Client: My minibinder covers a mostly helical surface, mixing hydrophobic and charged side chains, on the terminase ATPase subunit N-terminal domain-containing protein of Cyclobacterium marinum.

The target: MANPIPLKKRKILAESYFFNFYSQKEIADLLDTPENTISRWVQAGDWKKIRDHKTVTRDKLVSNLLSQVNQLEEAAREENRPLNSKETDSILKIAMAVEKLDKKINLSLYIQVFKEFNDFLIREDFELAKRFIPYQSNFIRNHAE

The starting binder: MSKEELRTYIKGQLVFLDFLINRISEYSDDDDDDVNEFIDILKDSEDKLIDLLEEIDESTDDSEEEEEEFEEMFNRILEKMEDALLEVAERRR

A model of the two together, with the target as the first chain:
């Protein structure tokens, strides 16, 4: 009857949940795995430090890119002139980079919203939930465009 | 898409799929063949995504061609899942 998820697969799922900001208690409950086991994986893999570092690095990159935009705008203002074509091209490239970084952050938020909405919809109208799920999956994987 | 970006998307999709598997299994009756087929499709896709993540982690080739191949495998797995899920969901008894 019970075919528990193999330990190797559970670790991969636990890691996936952790990097999507689930608590260790939530992960333990979802995977039917002792909280101590989750804690050992988090410590052994240094997941907390990696997750925190990735978040800080993204915030620093966005801040640095926006600072460059501000510097270009200040330079033009000090010379009482509009931005030239080189400056405008640089701002466009910066905007595209910021958008790409923000899409990664938005992905985690979209997954959380869909999780909460599906938890609601499965109870309220399971047939509609089943029809909506494939479109949610499609939206998630195509978000980067 | 870089390998690191792709890992992020795969992990996100795994969370999405695993939560659905658990929630639908908890809610549904074991005797509903269409619901069981829906769950089986999700589980099969989850397994394939885990395998893909392991392949990406084991790969030492960082070329754009390798990254494009992995991205194509990711999209293929989910496209097939999405099509199969929709087919089952649109069946009426």
């Amino acid at each position: 009857m019970a075919n528990p998820i193999p330990l190797k697969k559970r670790k991969i799922l636990a890691e996936s949940y952790f990097f999507n900001f689930y608590s260790q208690k939530e992960i333990a409950d979802l995977l039917d795995t002792p909280e101590n086991t989750i804690s050992r994986w988090v410590q052994a893999g240094d997941w907390k430090k990696i997750r925190d570092h990735k978040t800080v690095t993204r915030d620093k990159l966005v801040s640095n890119l926006l600072s460059q935009v501000n510097q270009l705008e200040e330079a033009a203002r000090e010379e009482n002139r509009p931005l030239n074509s080189k400056e405008t091209d640089s701002i466009l490239k910066i905007a595209m980079a910021v958008e790409k970084l923000d899409k990664k952050i938005n992905l985690s938020l979209y997954i959380q919203v869909f999780k909460e909405f599906n938890d609601f919809l499965i109870r309220e109208d399971f047939e509609l939930a089943k029809r909506f799920i494939p479109y949610q999956s499609n939206f998630i994987r195509n978000h980067a465009e | 898409m870089s390998k690191e970006e792709l890992r992020t998307y795969i992990k996100g999709q795994l969370v999405f799929l695993d939560f659905l598997i658990n929630r639908i299994s908890e809610y549904s009756d074991d005797d509903d063949d269409d619901v069981n087929e829906f769950i089986d499709i999700l589980k099969d896709s989850e397994d394939k995504l885990i395998d893909l993540l392991e392949e990406i982690d084991e790969s030492t080739d960082d070329s754009e061609e390798e990254e494009e191949e992995f991205e194509e495998m990711f999209n293929r797995i989910l496209e097939k899942m999405e099509d199969a899920l929709l087919e089952v969901a649109e069946r009426r008894r």

Consultant: The structures and binding effects we discuss, however plausible, are computed and not measured. Mutated residues are the binder's, and their contact partners are the target's. Each round is compared with the template, the best design so far.

Client: Leu86 rests against Tyr135. Is lysine in place of Leu86 deleterious to binding?

Consultant: No, it is predicted to be neutral. Lysine touches Tyr135 and Pro134, its hydrocarbon stem probably standing in for leucine. The template stays.

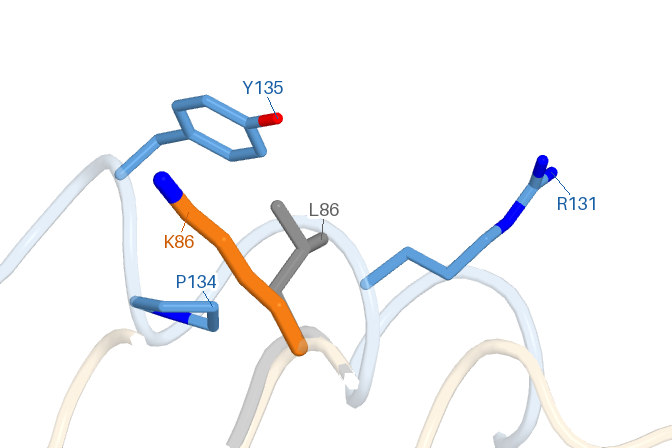
Lysine in place of Leu86 near target Pro134 and Tyr135, with old side chains gray, new ones orange and target residues blue. Here and below, any dashes link polar atoms that lie close in one sampled model; a bond that most other predictions lack is treated as absent in the text.

Client: Take tryptophan in place of Tyr9, phenylalanine in place of Tyr27, glutamine in place of Glu79 and valine in place of Glu82. Tyr9 touches Leu107 and Ala144, Tyr27 touches Ile122 and Arg123, and both glutamates pair with Arg141. Is this a downgrade?

Consultant: Yes, a predicted downgrade. Tryptophan adds Ile140 and His143, and phenylalanine keeps its neighbours, but both salt bridges to Arg141 vanish. That may be the cost, though no mutation is isolated.

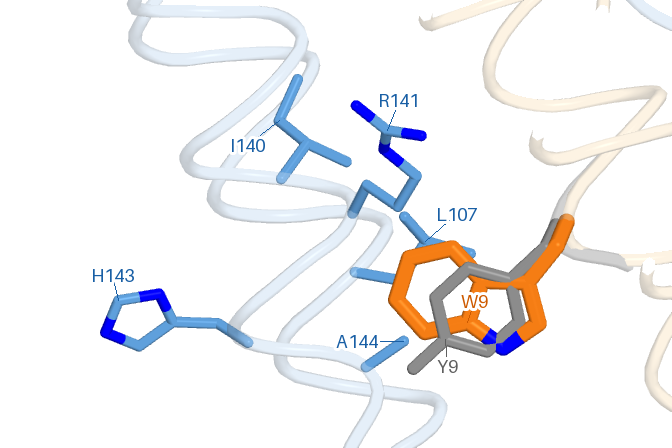
Tryptophan in place of Tyr9, near target Leu107, Ile140 and His143.

Client: Val15 nestles among Ser16, Tyr17, Asn20 and Tyr22. How does histidine in place of Val15 alter the interaction?

Consultant: The modelled interaction is diminished. Histidine hydrogen-bonds to Lys115 but leaves Ser16, suggesting that this niche suits a compact hydrophobic group.

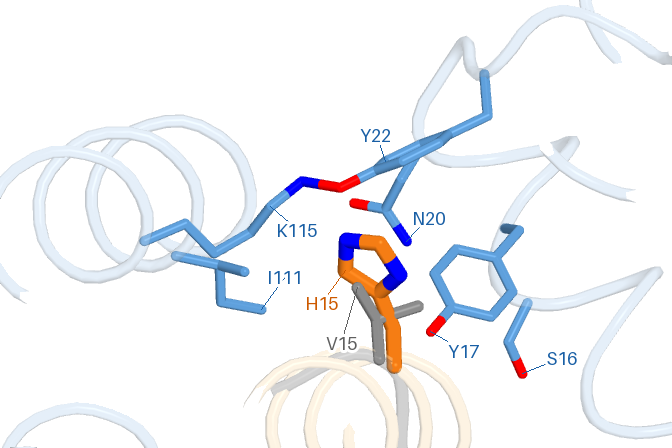
Histidine in place of Val15, near target Ser16, Tyr17 and Lys115.

Client: Arg23 pairs with Asp119, Phe74 and Leu78 flank Arg141, and Leu86 meets Tyr135. Predict the outcome of lysine in place of Arg23, glutamate in place of Phe74, serine in place of Leu78 and valine in place of Leu86.

Consultant: Complex formation is predicted to be strongly disfavoured. No reliable bound arrangement emerges, so there are no contacts to explain it.

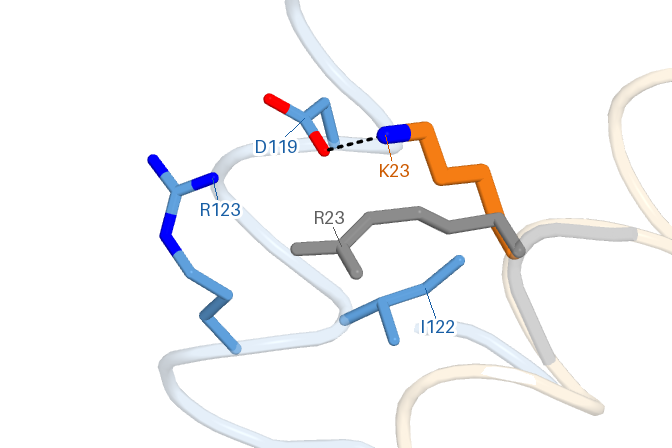
Lysine in place of Arg23, with target Asp119, Ile122 and Arg123.

Client: Ile50 lies against Lys9, Ile12 and Leu13. Does leucine in place of Ile50 cost us anything?

Consultant: No, predicted binding holds. Leucine meets the same residues, so either isomer seems to serve. We keep the template.

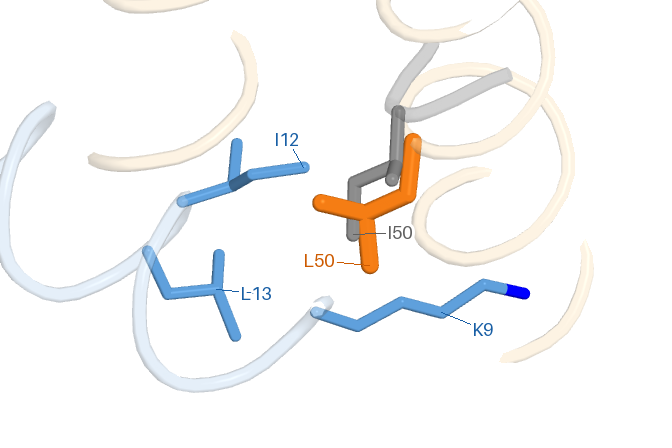
Leucine in place of Ile50, near target Lys9, Ile12 and Leu13.

Client: With leucine in place of Tyr27, which covers Ile122 and Arg123, how does the binder compare?

Consultant: It is expected to bind comparably. Leucine retains only Ile122, so the Arg123 contact looks dispensable. The template stands.

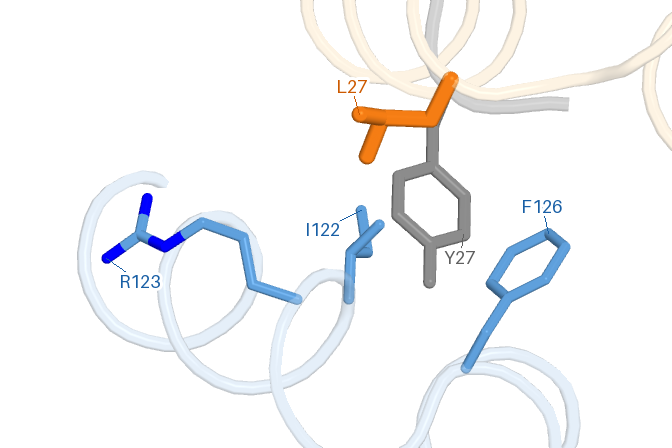
Leucine in place of Tyr27, near target Ile122 and Arg123.

Client: Consider tryptophan in place of Phe19, leucine in place of Ile50, isoleucine in place of Glu82 and arginine in place of Ala89. Phe19 touches Leu30, Lys115 and Asp119; Ile50 meets Ile12; Glu82 bonds to Ser137, Asn138 and Arg141; Ala89 touches Lys130 and Arg131. Is the combination deleterious?

Consultant: Yes, severely so in the prediction. Tryptophan trades Leu30 for Asn118, isoleucine cannot make glutamate's polar bonds, and the new arginine faces the like charge of Arg131. Any of these could contribute; the leucine was neutral alone.

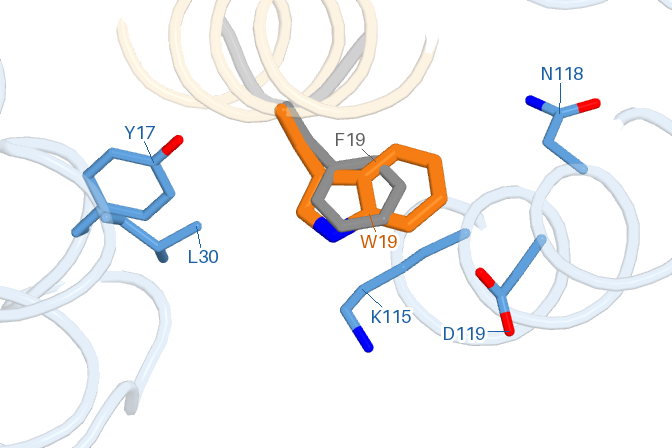
Tryptophan in place of Phe19, near target Leu30, Asn118 and Asp119.

Client: Is tyrosine in place of Phe19, beside Leu30, Lys115 and Asp119, a downgrade?

Consultant: No, a predicted upgrade, and it becomes the template. The ring keeps those contacts and adds a hydrogen bond to Asp119. The hydroxyl probably supplies a partner for a carboxylate already within reach.

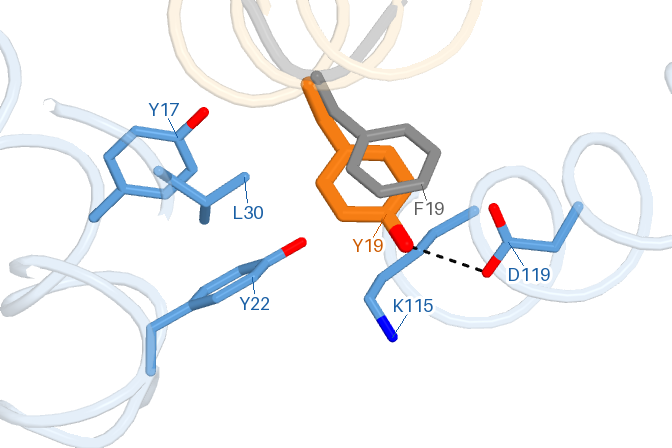
Tyrosine in place of Phe19, near target Leu30, Lys115 and Asp119.

Client: Glu82 hydrogen-bonds to Ser137 and the Asn138 backbone and pairs with Arg141. What does asparagine in place of Glu82 do to the interaction?

Consultant: The computed interaction is diminished. Asparagine still bonds to Ser137 and Asn138 but loses Arg141, so glutamate's charge and reach likely matter.

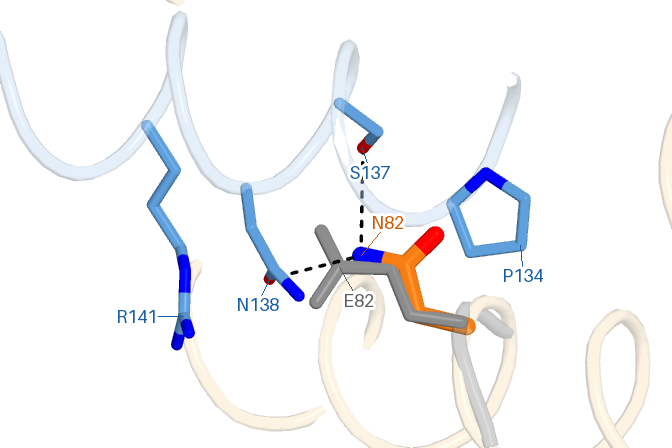
Asparagine in place of Glu82, near target Ser137, Asn138 and Arg141.

Client: Predict the outcome of tyrosine in place of Lys11, alanine in place of Gly12, histidine in place of Asp18 and asparagine in place of Leu20. Lys11 pairs with Glu15, Gly12 grazes Ile111, Asp18 bonds to Tyr17, and Leu20 touches Asn118 and Ile133.

Consultant: Complex formation is predicted to be favoured, and all four enter the template. Tyrosine hydrogen-bonds to Glu15 and reaches the target's Phe19. Alanine contacts Leu107 and Ile111, histidine keeps Tyr17 and adds Leu31, and asparagine hydrogen-bonds to Asn118. Closer packing and matched polar groups may both help, but the credit cannot be divided.

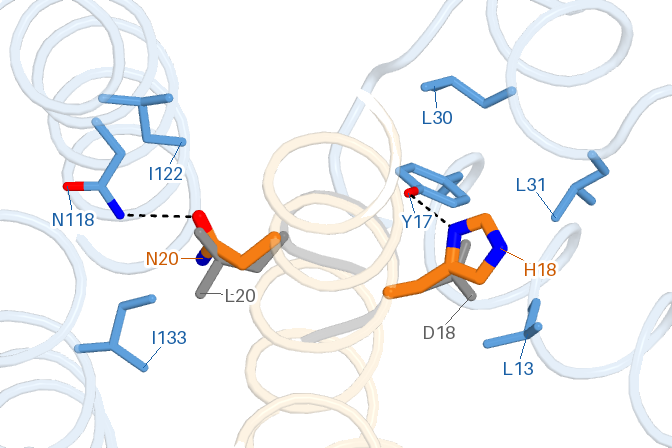
Histidine in place of Asp18 and asparagine in place of Leu20, near target Tyr17, Leu31 and Asn118.

Client: Phe38 leans on Lys130 and Ile133. Does methionine in place of Phe38 cost us anything?

Consultant: Yes, predicted binding drops. Methionine touches both, so its contacts do not explain why. Perhaps a rigid ring fills the space better.

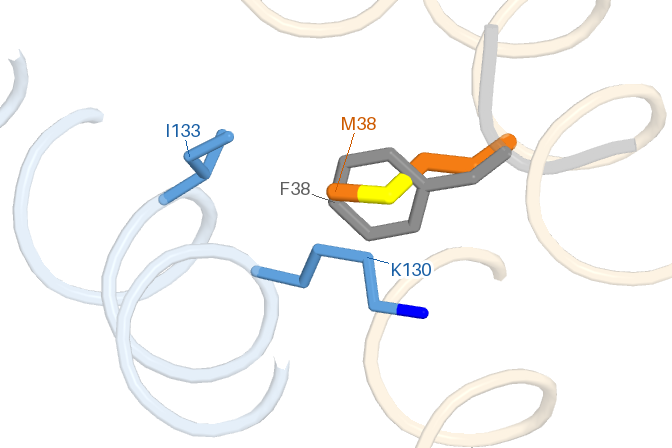
Methionine in place of Phe38, near target Lys130 and Ile133.

Client: Tyr11 bonds to Glu15, Gln13 bonds to Ser137, Phe38 touches Ile133, and Ile50 touches Ile12. How do we fare with methionine in place of Tyr11, tyrosine in place of Gln13, tyrosine in place of Phe38 and leucine in place of Ile50?

Consultant: It is expected to bind worse than the template. Tyr13 gains Arg141 and leucine keeps its neighbours, but methionine drops the Glu15 hydrogen bond and Tyr38 leaves Ile133. Those losses may outweigh the gain.

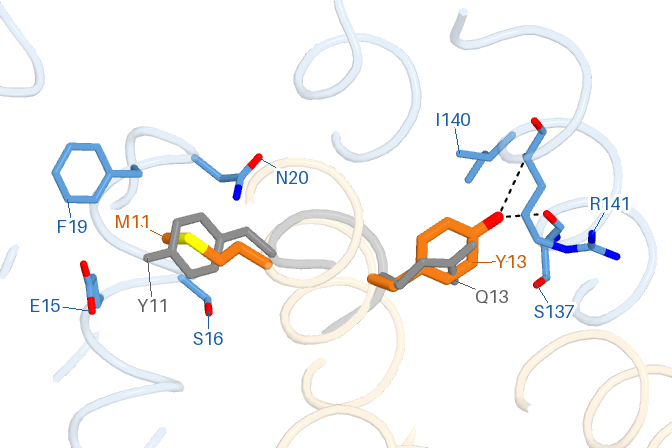
Methionine in place of Tyr11 and tyrosine in place of Gln13, near target Glu15, Ser137 and Arg141.

Client: Tyr9 now touches Leu107, Arg141 and Ala144, bonding to the Ala144 backbone. Is leucine in place of Tyr9 deleterious?

Consultant: No, it is modelled as neutral. Leucine loses the bond but keeps those neighbours and adds Ile140, so hydrophobic contact seems sufficient. Tyr9 stays.

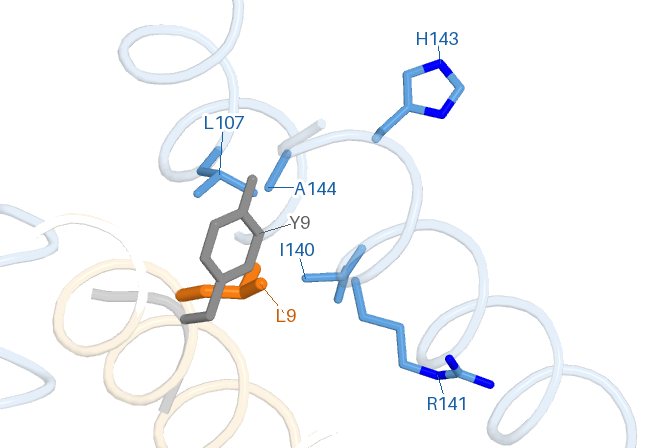
Leucine in place of Tyr9, near target Leu107, Ile140 and Ala144.

Client: Ser28, in a loop, touches Phe126. Is lysine in place of Ser28 a downgrade?

Consultant: No, essentially a lateral move in the prediction. Lysine only brushes Phe126, a contact that probably contributes little. Ser28 stays.

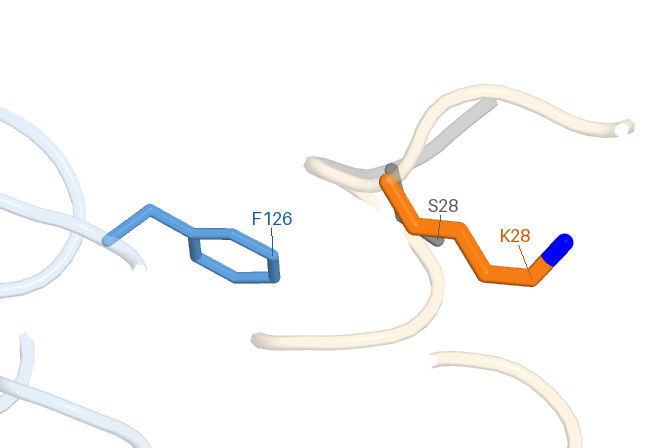
Lysine in place of Ser28, near target Phe126.

Client: Take glutamine in place of Glu5, asparagine in place of Phe38, arginine in place of Glu54 and methionine in place of Glu82. Glu5 now has no lasting partner, Phe38 touches Lys130 and Ile133, Glu54 pairs with Lys8, and Glu82 with Arg141. How does the interaction change?

Consultant: It is predicted to weaken. Glutamine and asparagine make no lasting contact, arginine scarcely reaches Lys8, and methionine forms no polar bonds. The losses at 38 and 82 are plausible causes, since single mutations there also hurt.

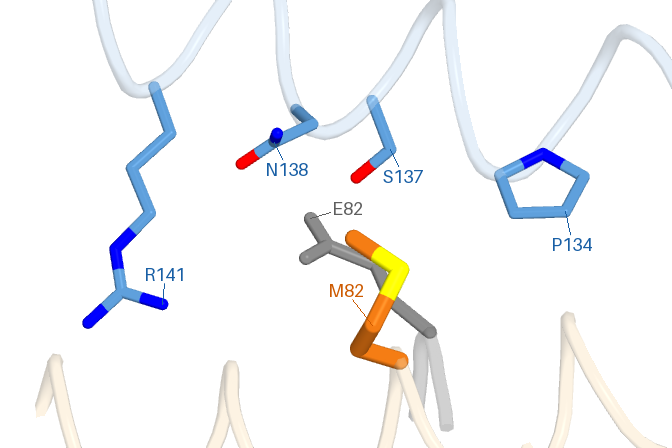
Methionine in place of Glu82, near target Pro134, Ser137 and Arg141.

Client: Ala12 touches Leu107 and Ile111, Val15 sits by Tyr17 and Tyr22, Tyr27 now also reaches Phe126, and Asp47 pairs with Lys9. Predict the outcome of tryptophan in place of Ala12, glutamine in place of Val15, tryptophan in place of Tyr27 and glutamate in place of Asp47.

Consultant: Complex formation is predicted to be heavily disfavoured. Glutamate keeps the salt bridge and Trp12 adds Ser108, but Trp27 loses Phe126 and glutamine retains only Asn20. Lost packing at 15, or crowding at 12, could be responsible.

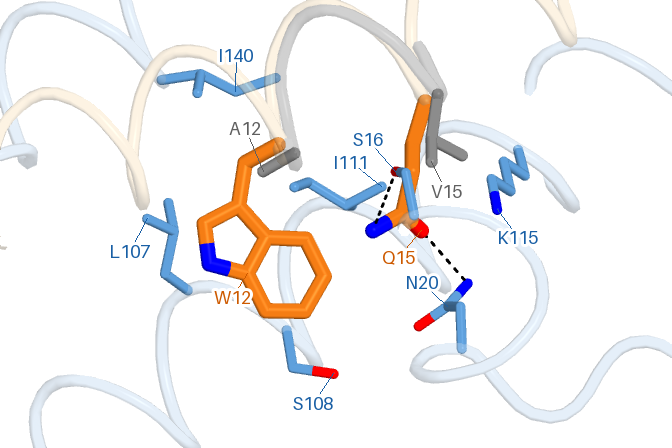
Glutamine in place of Val15 and tryptophan in place of Ala12, near target Asn20, Leu107 and Ile111.

Client: Glu4 pairs with Lys54, Phe16 and Phe38 share Ile133, Phe16 also meets Phe114, and Phe74 touches Arg141. Is there a cost to aspartate in place of Glu4, tyrosine in place of Phe16, aspartate in place of Phe38 and valine in place of Phe74?

Consultant: Yes, a predicted loss of binding. Asp4 and Val74 lose contact. Tyr16 bonds to Gln136 and the Ile133 backbone but leaves Phe114, while Asp38 pairs with Lys130 but leaves Ile133. The new polar bonds apparently cannot offset the combined losses.

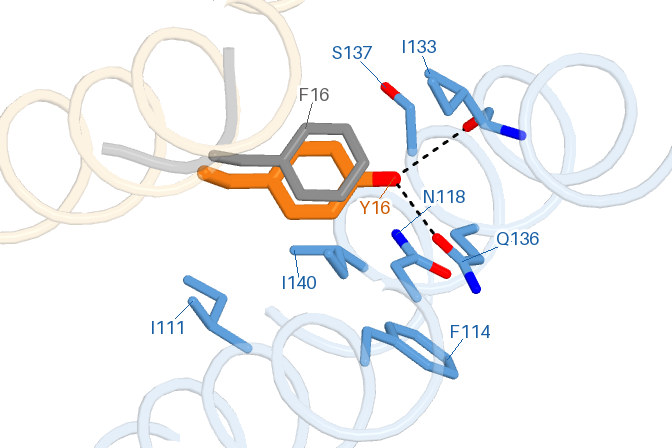
Tyrosine in place of Phe16, near target Phe114, Ile133 and Gln136.

Client: Asn22 bonds to the Leu30 backbone, Ile50 touches Ile12, Glu54 pairs with Lys8, and Glu79 with Arg141. How do we compare with threonine in place of Asn22, leucine in place of Ile50, leucine in place of Glu54 and glutamine in place of Glu79?

Consultant: The variant is expected to bind comparably, so the template stands. Threonine loses contact, both leucines touch Ile12, and glutamine hydrogen-bonds to Arg141. The lost salt bridges seem expendable, or are offset by a new one between binder Asp51 and target Lys9.

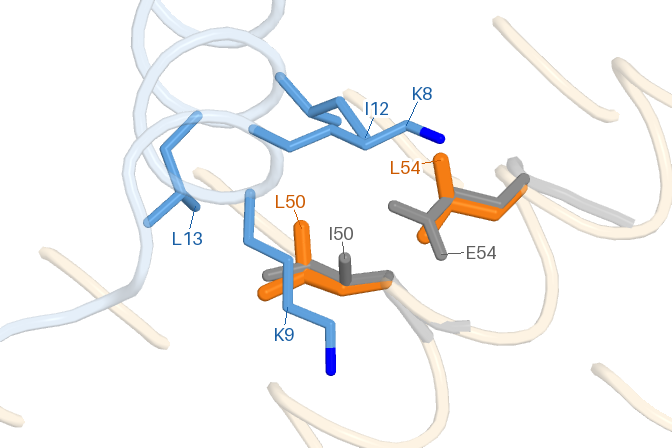
Leucine in place of Ile50 and of Glu54, near target Lys8, Lys9 and Ile12.

Client: Leu86 now touches Pro134 and Tyr135. Is lysine in place of Leu86 deleterious on this template?

Consultant: No, again it is predicted to be neutral. Lysine keeps both contacts, suggesting a tolerant position. Leu86 stays.

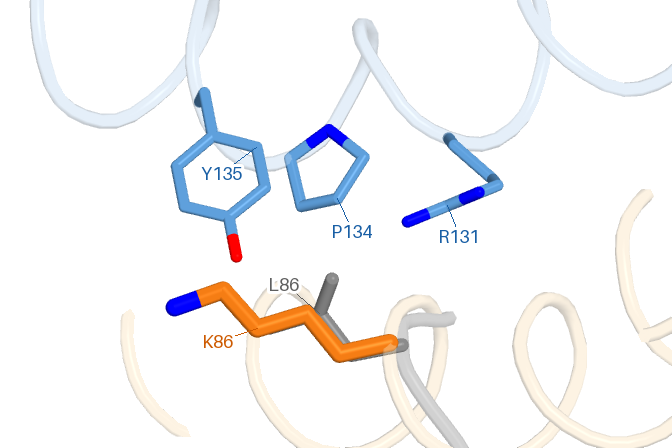
Lysine in place of Leu86, near target Arg131, Pro134 and Tyr135.

Client: Which design is best overall, and what does this target want?

Consultant: The template from round ten, carrying Tyr11, Ala12, His18, Tyr19 and Asn20. It is predicted to bind far better than the start, with a confidently modelled interface.

Its sequence: MSKEELRTYIYAQLVFLHYNINRISEYSDDDDDDVNEFIDILKDSEDKLIDLLEEIDESTDDSEEEEEEFEEMFNRILEKMEDALLEVAERRR

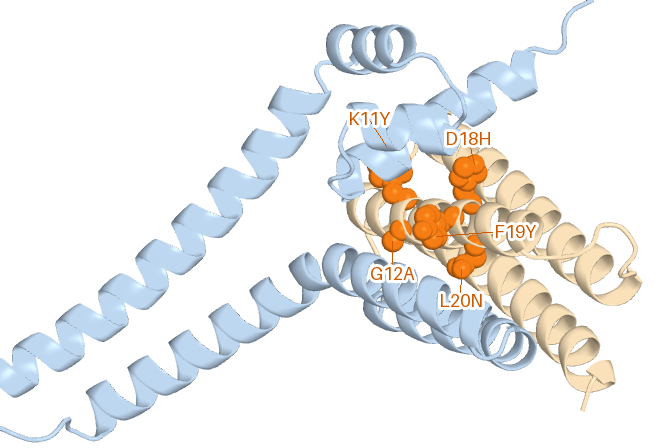
The final complex, with the target pale blue, the binder pale orange and side chains that differ from the start as orange spheres.

Consultant: The binder's first helix carries much of the interface. The predictions favor compact, hydrophobic Val15 beside target Tyr17 and Tyr22, and Tyr19 bonding to target Asp119. On the other helices they favor Phe38 against target Ile133, and Glu82 linking target Ser137, Asn138 and Arg141. Binder Tyr11, Ala12, His18 and Asn20 are supported as a group. Phe16, Arg23, Phe74 and Leu78 look worth keeping, though they change only in combinations.

Binder positions 9, 27 and 50 accept leucine, and 28 and 86 accept lysine. The predictions argue against larger polar residues at 15, replacing the phenylalanine at 38, and removing the negative charge at 82.